User: The target is ribosomal protein L7Ae from Bacillaceae.

Target sequence: MTASFLSFLGLAARAGRVKTGDDTVLKEMRKGSLHLVIIASDASPNTQKKFRDKSSYYHVPMLIAKDRDSLGQAIGKHSRVIVGVTDKGFANKLISMLDD

Starting nanobody, numbered sequentially along its chain: EVQLVESGGGLVQPGGSLRLSCAASGRIPSNYIMGWFRQAPGKGRELVASIDSSDGFTYYPDSVEGRFTISRDNAKRMVYLQMNSLRAEDTAVYYCAAVGNEDDSKPEFYWGQGTQVTVSS

The predicted pose of the binder on its target:
Amino acid sequence: MTASFLSFLGLAARAGRVKTGDDTVLKEMRKGSLHLVIIASDASPNTQKKFRDKSSYYHVPMLIAKDRDSLGQAIGKHSRVIVGVTDKGFANKLISMLDD
Amino acid sequence: EVQLVESGGGLVQPGGSLRLSCAASGRIPSNYIMGWFRQAPGKGRELVASIDSSDGFTYYPDSVEGRFTISRDNAKRMVYLQMNSLRAEDTAVYYCAAVGNEDDSKPEFYWGQGTQVTVSS
């Protein structure tokens, strides 16, 4: 693996395939538009449980990765605890970068 | 310090083909992802192809899948976009892009200056 997870996430964001924020990501998840949810490793236990329960119910893959500052900077924002990916191709690639 | 220069744009009739080239003037680390974006007048930038040469992953949105092909020649530091079956909707300025980082904390994003593609009868 020579490309970084954060580099690819940044590409997805520039392509308009990333949403962020608790309510926005849950809305996309309910609509069936979300193909991956990424939760910062430094998210609270309550936030992690909330999104684990929701992602399981809506059948959306979930990753816990990086930290809120790294996720925010990758997508050109301030710190972000919750990042959703709305494109299946980008989602599958990002998942593959963390398997192993 | 990375400079990207696009070429190959021009005027073409619908159904025609063009091949865009992107030359890198500096060393691009092997872990960078290369891509092509386009921007039509009054619209935002749209990704049309990307390639991660480390594992062969390519991405195309539905609007161009099957018509556009991205490729790379590492020895020549070149990235290409083959555009077939062109339509009026493909008219845009096309930008080459490179994205990556050395420390995994902040992606670096480099853009070329763009090359115009016009599809008109």

Reply: All structures and changes in binding described here are predicted, not measured.

User: What does the substitution N31->D in the nanobody's CDR1 do?

Reply: Predicted binding is about the same, so the starting sequence remains the working design. N31 only grazes target T2 and A3, and aspartate likewise grazes M1 and A3, with no salt bridge for its charge.

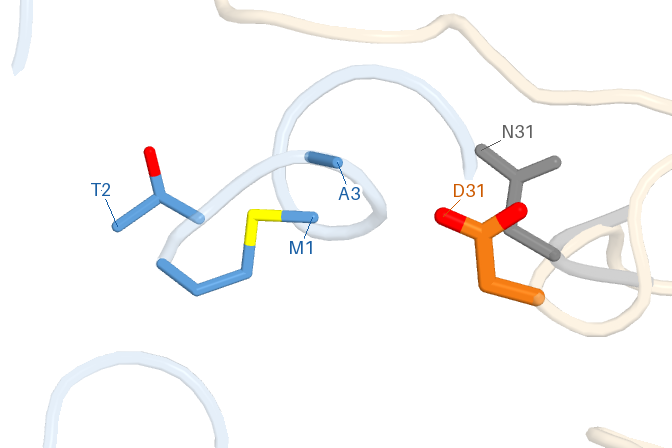
N31->D beside target M1, T2 and A3, with the old side chain gray, the new one orange and target residues blue. Each close-up shows one of several predicted models, with close polar atoms joined by dashes; the description keeps to bonds found in a majority of the models.

User: What about F57->E and Y59->K in CDR2, with G100->Q and S105->Y in CDR3?

Reply: This variant is predicted to bind far more weakly. It has no reliable pose, so only the old contacts offer clues. F57 lies against target F8 and K93, while Y59 hydrogen-bonds to target D87 and rests on F90. G100 and S105 hardly reach the target, so trading the aromatic rings for charges is the likelier cause.

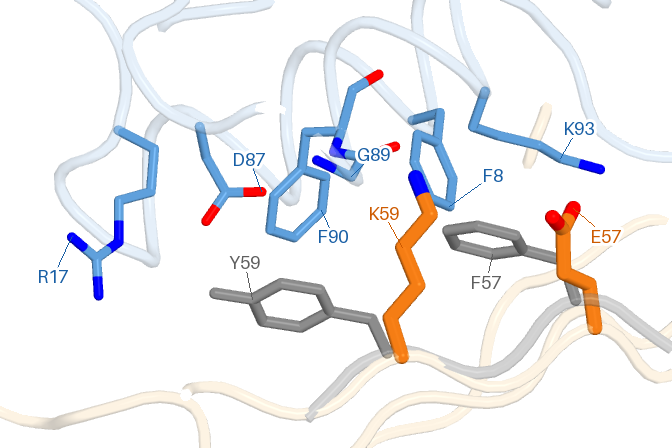
Y59->K and F57->E overlaid on the earlier pose, near target F8, D87, F90 and K93.

User: And N101->V in CDR3?

Reply: No real change in binding is predicted, and the working design stands. Valine gives up the hydrogen bond to target S4, keeps a backbone hydrogen bond to target S7 and adds packing there. Loss and gain may cancel.

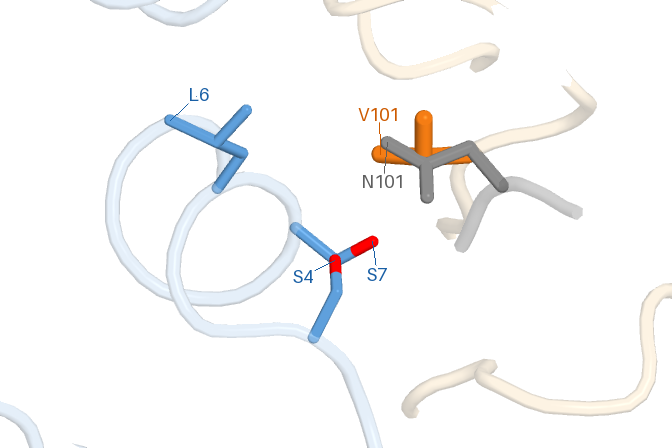
N101->V with target S4, L6 and S7.

User: How does S54->G in CDR2 fare?

Reply: It is predicted to bind more tightly and joins the working design. S54 sits against target T2; glycine only brushes M1 and T2, and binder D55 now packs on T2. Removing the side chain may let the loop settle around the target's N-terminus.

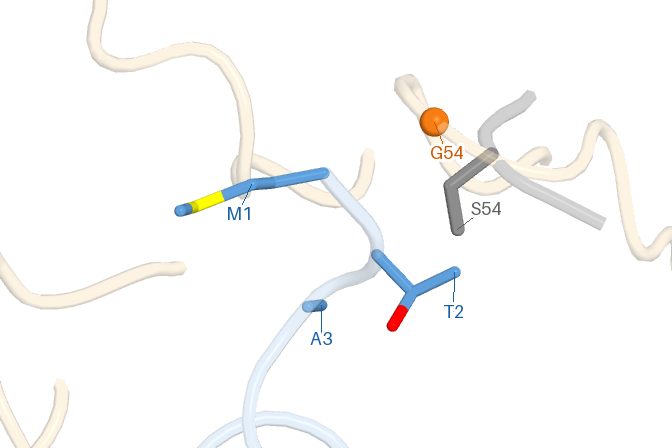
S54->G next to target M1, T2 and A3.

User: What of S53->I in CDR2 with K106->A in CDR3?

Reply: The pair is predicted to bind more tightly, and both are carried forward. Position 53 makes no lasting contact either way, and alanine rests on target Q73 as lysine did. Binder N31 gains packing on target M1, but the contacts don't show which substitution helps.

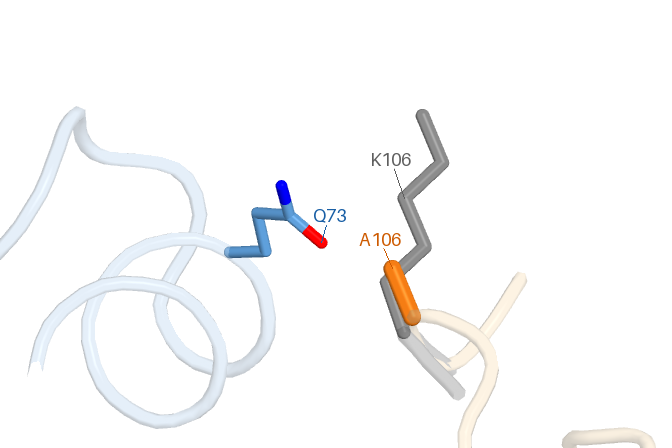
K106->A beside target Q73.

User: Suppose N31->D and D52->I come with G100->F and D103->G.

Reply: Binding is predicted to be tighter, so all four enter the working design. In CDR2, D52 touches target T2 and hydrogen-bonds to the A3 backbone; isoleucine instead packs on A3 and F8, a plausible hydrophobic match. Binder D55 gains a hydrogen bond to T2, and D31 keeps the contact with target M1. In CDR3, F100 and G103 only skim the target. No single substitution can be credited.

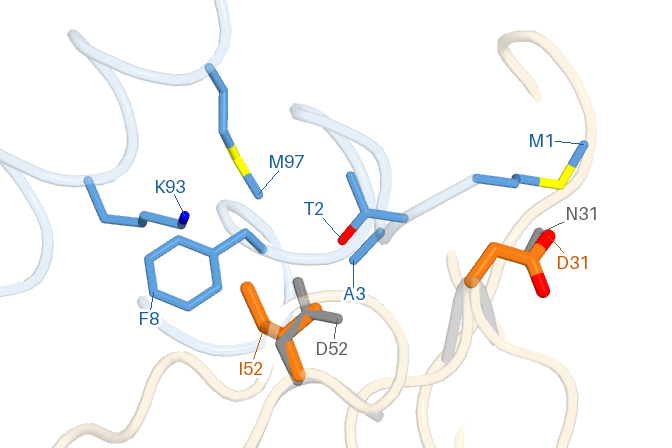
D52->I and N31->D among target M1, T2, A3 and F8.

User: What happens with F109->D in CDR3?

Reply: The variant is predicted to bind much more weakly. F109 covers G10 and R14 on a target helix. Aspartate forms a salt bridge with R14 but leaves G10 uncovered. Glycine's lack of a side chain leaves room for a ring, and an ion pair apparently cannot replace that fit.

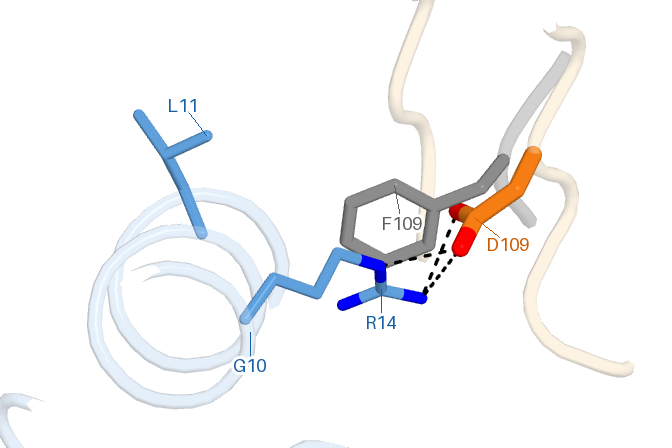
F109->D facing target G10, L11 and R14.

User: How about I52->D, G103->D, D104->N and A106->P?

Reply: Together they are predicted to bind far more weakly. D52 gains a salt bridge with target K93 but loses A3. In CDR3, N104 gives up the salt bridge to target K66, while positions 103 and 106 keep similar contacts. The earlier design with D52 and D103 also trailed this working design, but the lost K66 pairing may add to the drop.

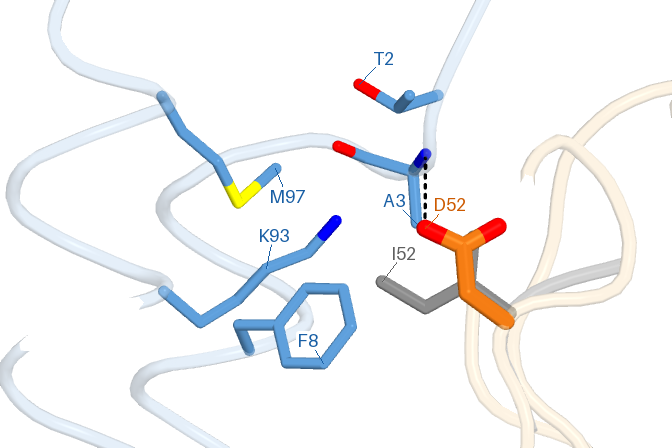
I52->D near target A3, F8 and K93.

User: And V99->Y in CDR3?

Reply: It is predicted to bind more weakly. Valine lightly touches target S7 and L11, whereas tyrosine packs on S7 and G10. Meanwhile binder I33 loses S7, and framework F37 loses L11. The larger ring may displace its neighbors from this helix.

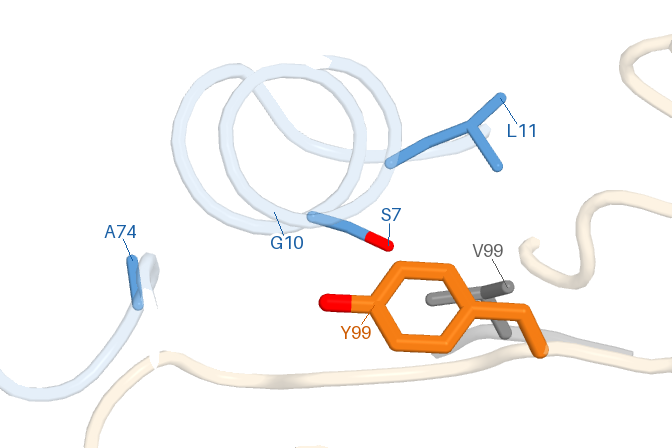
V99->Y with target S7, G10 and L11.

User: What do I33->Y, I52->N, D104->L and A106->Q do?

Reply: Much weaker binding is predicted. CDR1's I33 nestles against target A3, S7 and F8; tyrosine shifts to F8, L11 and M97. N52 and L104 make no stable contact, giving up packing on target A3 and F8 and the K66 salt bridge, respectively. Q106 still meets target Q73. Several losses could share the blame.

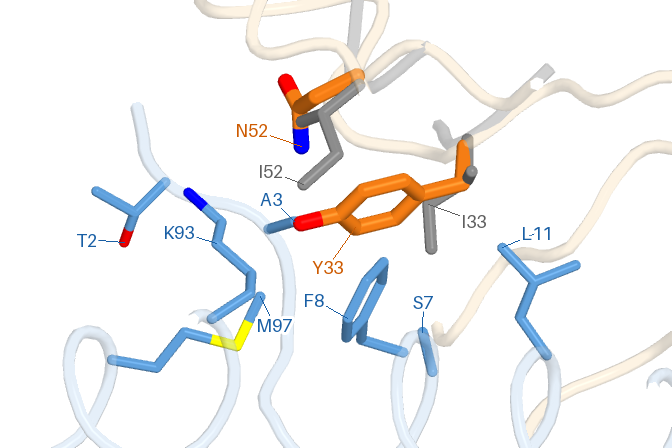
I33->Y and I52->N around target A3, S7, F8, L11 and M97.

User: What about D31->Y, F57->E, Y59->A and N101->Q?

Reply: This set is predicted to bind far more weakly, with no dependable pose. The replaced residues contact target M1, F8, K93, D87, F90 and S4, among others. As in the second trial, both rings at 57 and 59 are gone, which suggests they matter without isolating either.

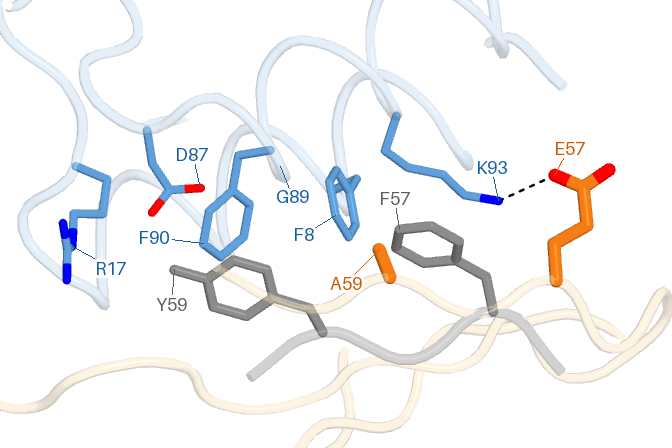
Y59->A and F57->E near target F8, D87, F90 and K93.

User: And Y59->F alone?

Reply: The prediction is that it binds more weakly. Phenylalanine still lies against target D87 and F90 but loses the hydrogen bond to D87 and the contact with G89. Only a hydroxyl is removed, so that group appears to matter, probably by donating to the D87 carboxylate.

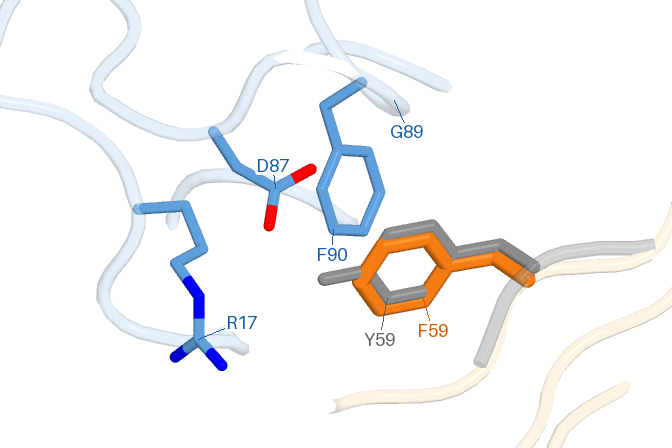
Y59->F beside target D87, G89 and F90.

User: How does F57->D fare with P107->T?

Reply: The pair is predicted to bind much more weakly. D57 forms a salt bridge with target K93 but loses F8. In CDR3, threonine keeps proline's contact with target A74 but not S7, and may loosen the loop. Either loss could be responsible.

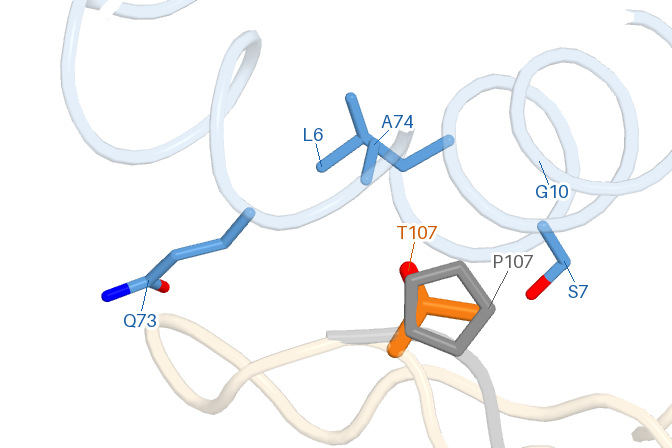
P107->T near target S7 and A74.

User: What of S30->Y, S50->F, F57->Q and D104->N?

Reply: Predicted binding is far weaker. In CDR1, Y30 loses serine's hydrogen bond to the target M1 backbone. CDR2's F50 adds packing on target F8, L11 and F90, but framework L47 loses L11, hinting at crowding. Q57 keeps target K93 without F8, and N104 reduces the salt bridge with target K66 to a hydrogen bond. Their effects can't be separated.

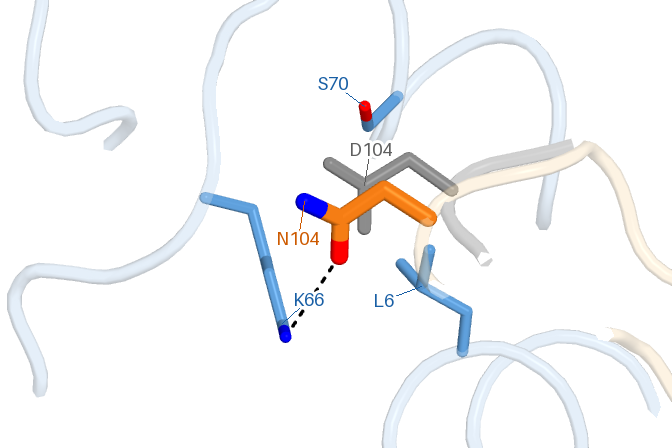
D104->N with target L6, K66 and S70.

User: Suppose the substitutions are D31->M, D55->E, Y59->I and F100->Q.

Reply: That variant is predicted to bind more weakly. M31 loses target M1, and the longer E55 keeps the salt bridge to target K93 but not the hydrogen bond to T2. I59 packs on target F8 and F90 but cannot hydrogen-bond to D87, echoing Y59->F. Position 100 stays peripheral.

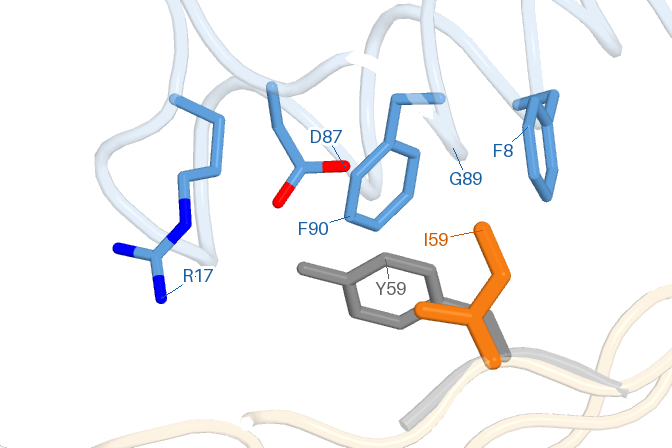
Y59->I among target F8, D87 and F90.

User: What about G103->K, D104->E, A106->H and P107->L, all in CDR3?

Reply: They are predicted to make the nanobody bind far more weakly. K103 has no lasting contact, and H106 only grazes target Q73. E104 keeps its charge yet loses the salt bridge to target K66, so geometry may count too. L107 adds packing on target L6 and a backbone hydrogen bond to Q73, but replacing both glycine and proline may reshape the loop.

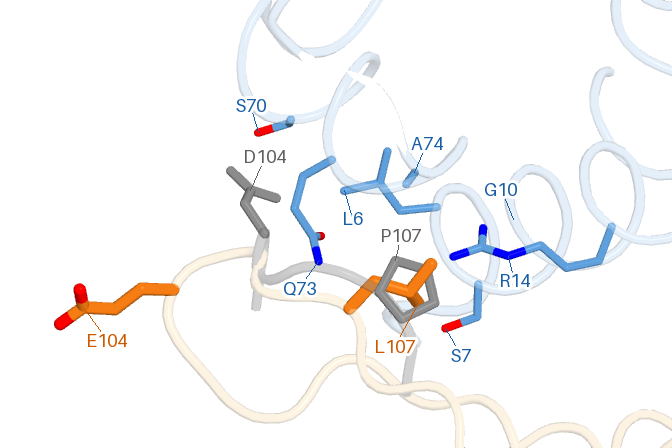
P107->L and D104->E near target L6, S7, Q73 and A74.

User: And D31->S, G54->M, F100->L and G103->Y?

Reply: This combination is predicted to bind more weakly. S31 loses the packing on target M1, M54 only brushes T2, L100 still skims S7, and Y103 finds no steady partner. The hydrogen bonds from binder S30 and D55 to target M1 and T2 also disappear. A cost from bulk at 54 would fit the S54->G result, though it isn't isolated here.

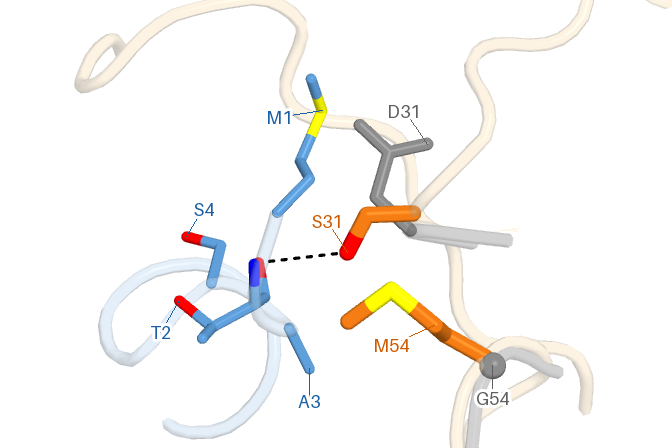
D31->S and G54->M beside target M1, T2, A3 and S4.

User: Which design is best overall, and what does this target want from a binder?

Reply: The best is the working design from the sixth trial, carrying N31->D, D52->I, S53->I, S54->G, G100->F, D103->G and K106->A. Its modelled interface is confident, and it is predicted to bind far more tightly than the start.

Final sequence: EVQLVESGGGLVQPGGSLRLSCAASGRIPSDYIMGWFRQAPGKGRELVASIIIGDGFTYYPDSVEGRFTISRDNAKRMVYLQMNSLRAEDTAVYYCAAVFNEGDSAPEFYWGQGTQVTVSS

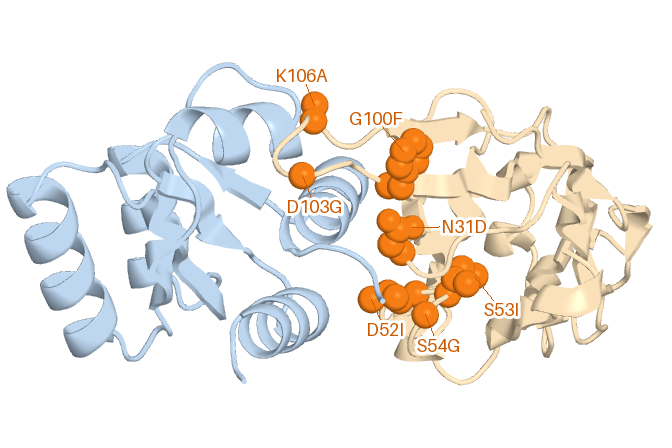
The final complex, with the target pale blue, the binder pale orange and side chains that differ from the start as orange spheres.

The predictions favor hydrophobic cover of the target's helical face. Binder I33, I52 and F57 gather around target F8, framework F37 and L47 lie on target L11, and binder P107 meets target S7 and A74. Around this sit polar partners: binder D55 for target T2 and K93, and binder D104 for target K66.

Single substitutions give the clearest guidance, favoring phenylalanine at binder position 109 over target G10 and R14, tyrosine at 59 for target D87 and F90, glycine at 54, and valine over tyrosine at 99. Positions 31 and 101 tolerate the substitutions tried there alone. Support for F57, D104 and P107 is less direct, since they change only alongside other residues.

The predictions argue against trading a well-seated ring for a charge, even one that gains a salt bridge, against dropping the hydroxyl at 59, and against adding bulk that disturbs neighboring contacts.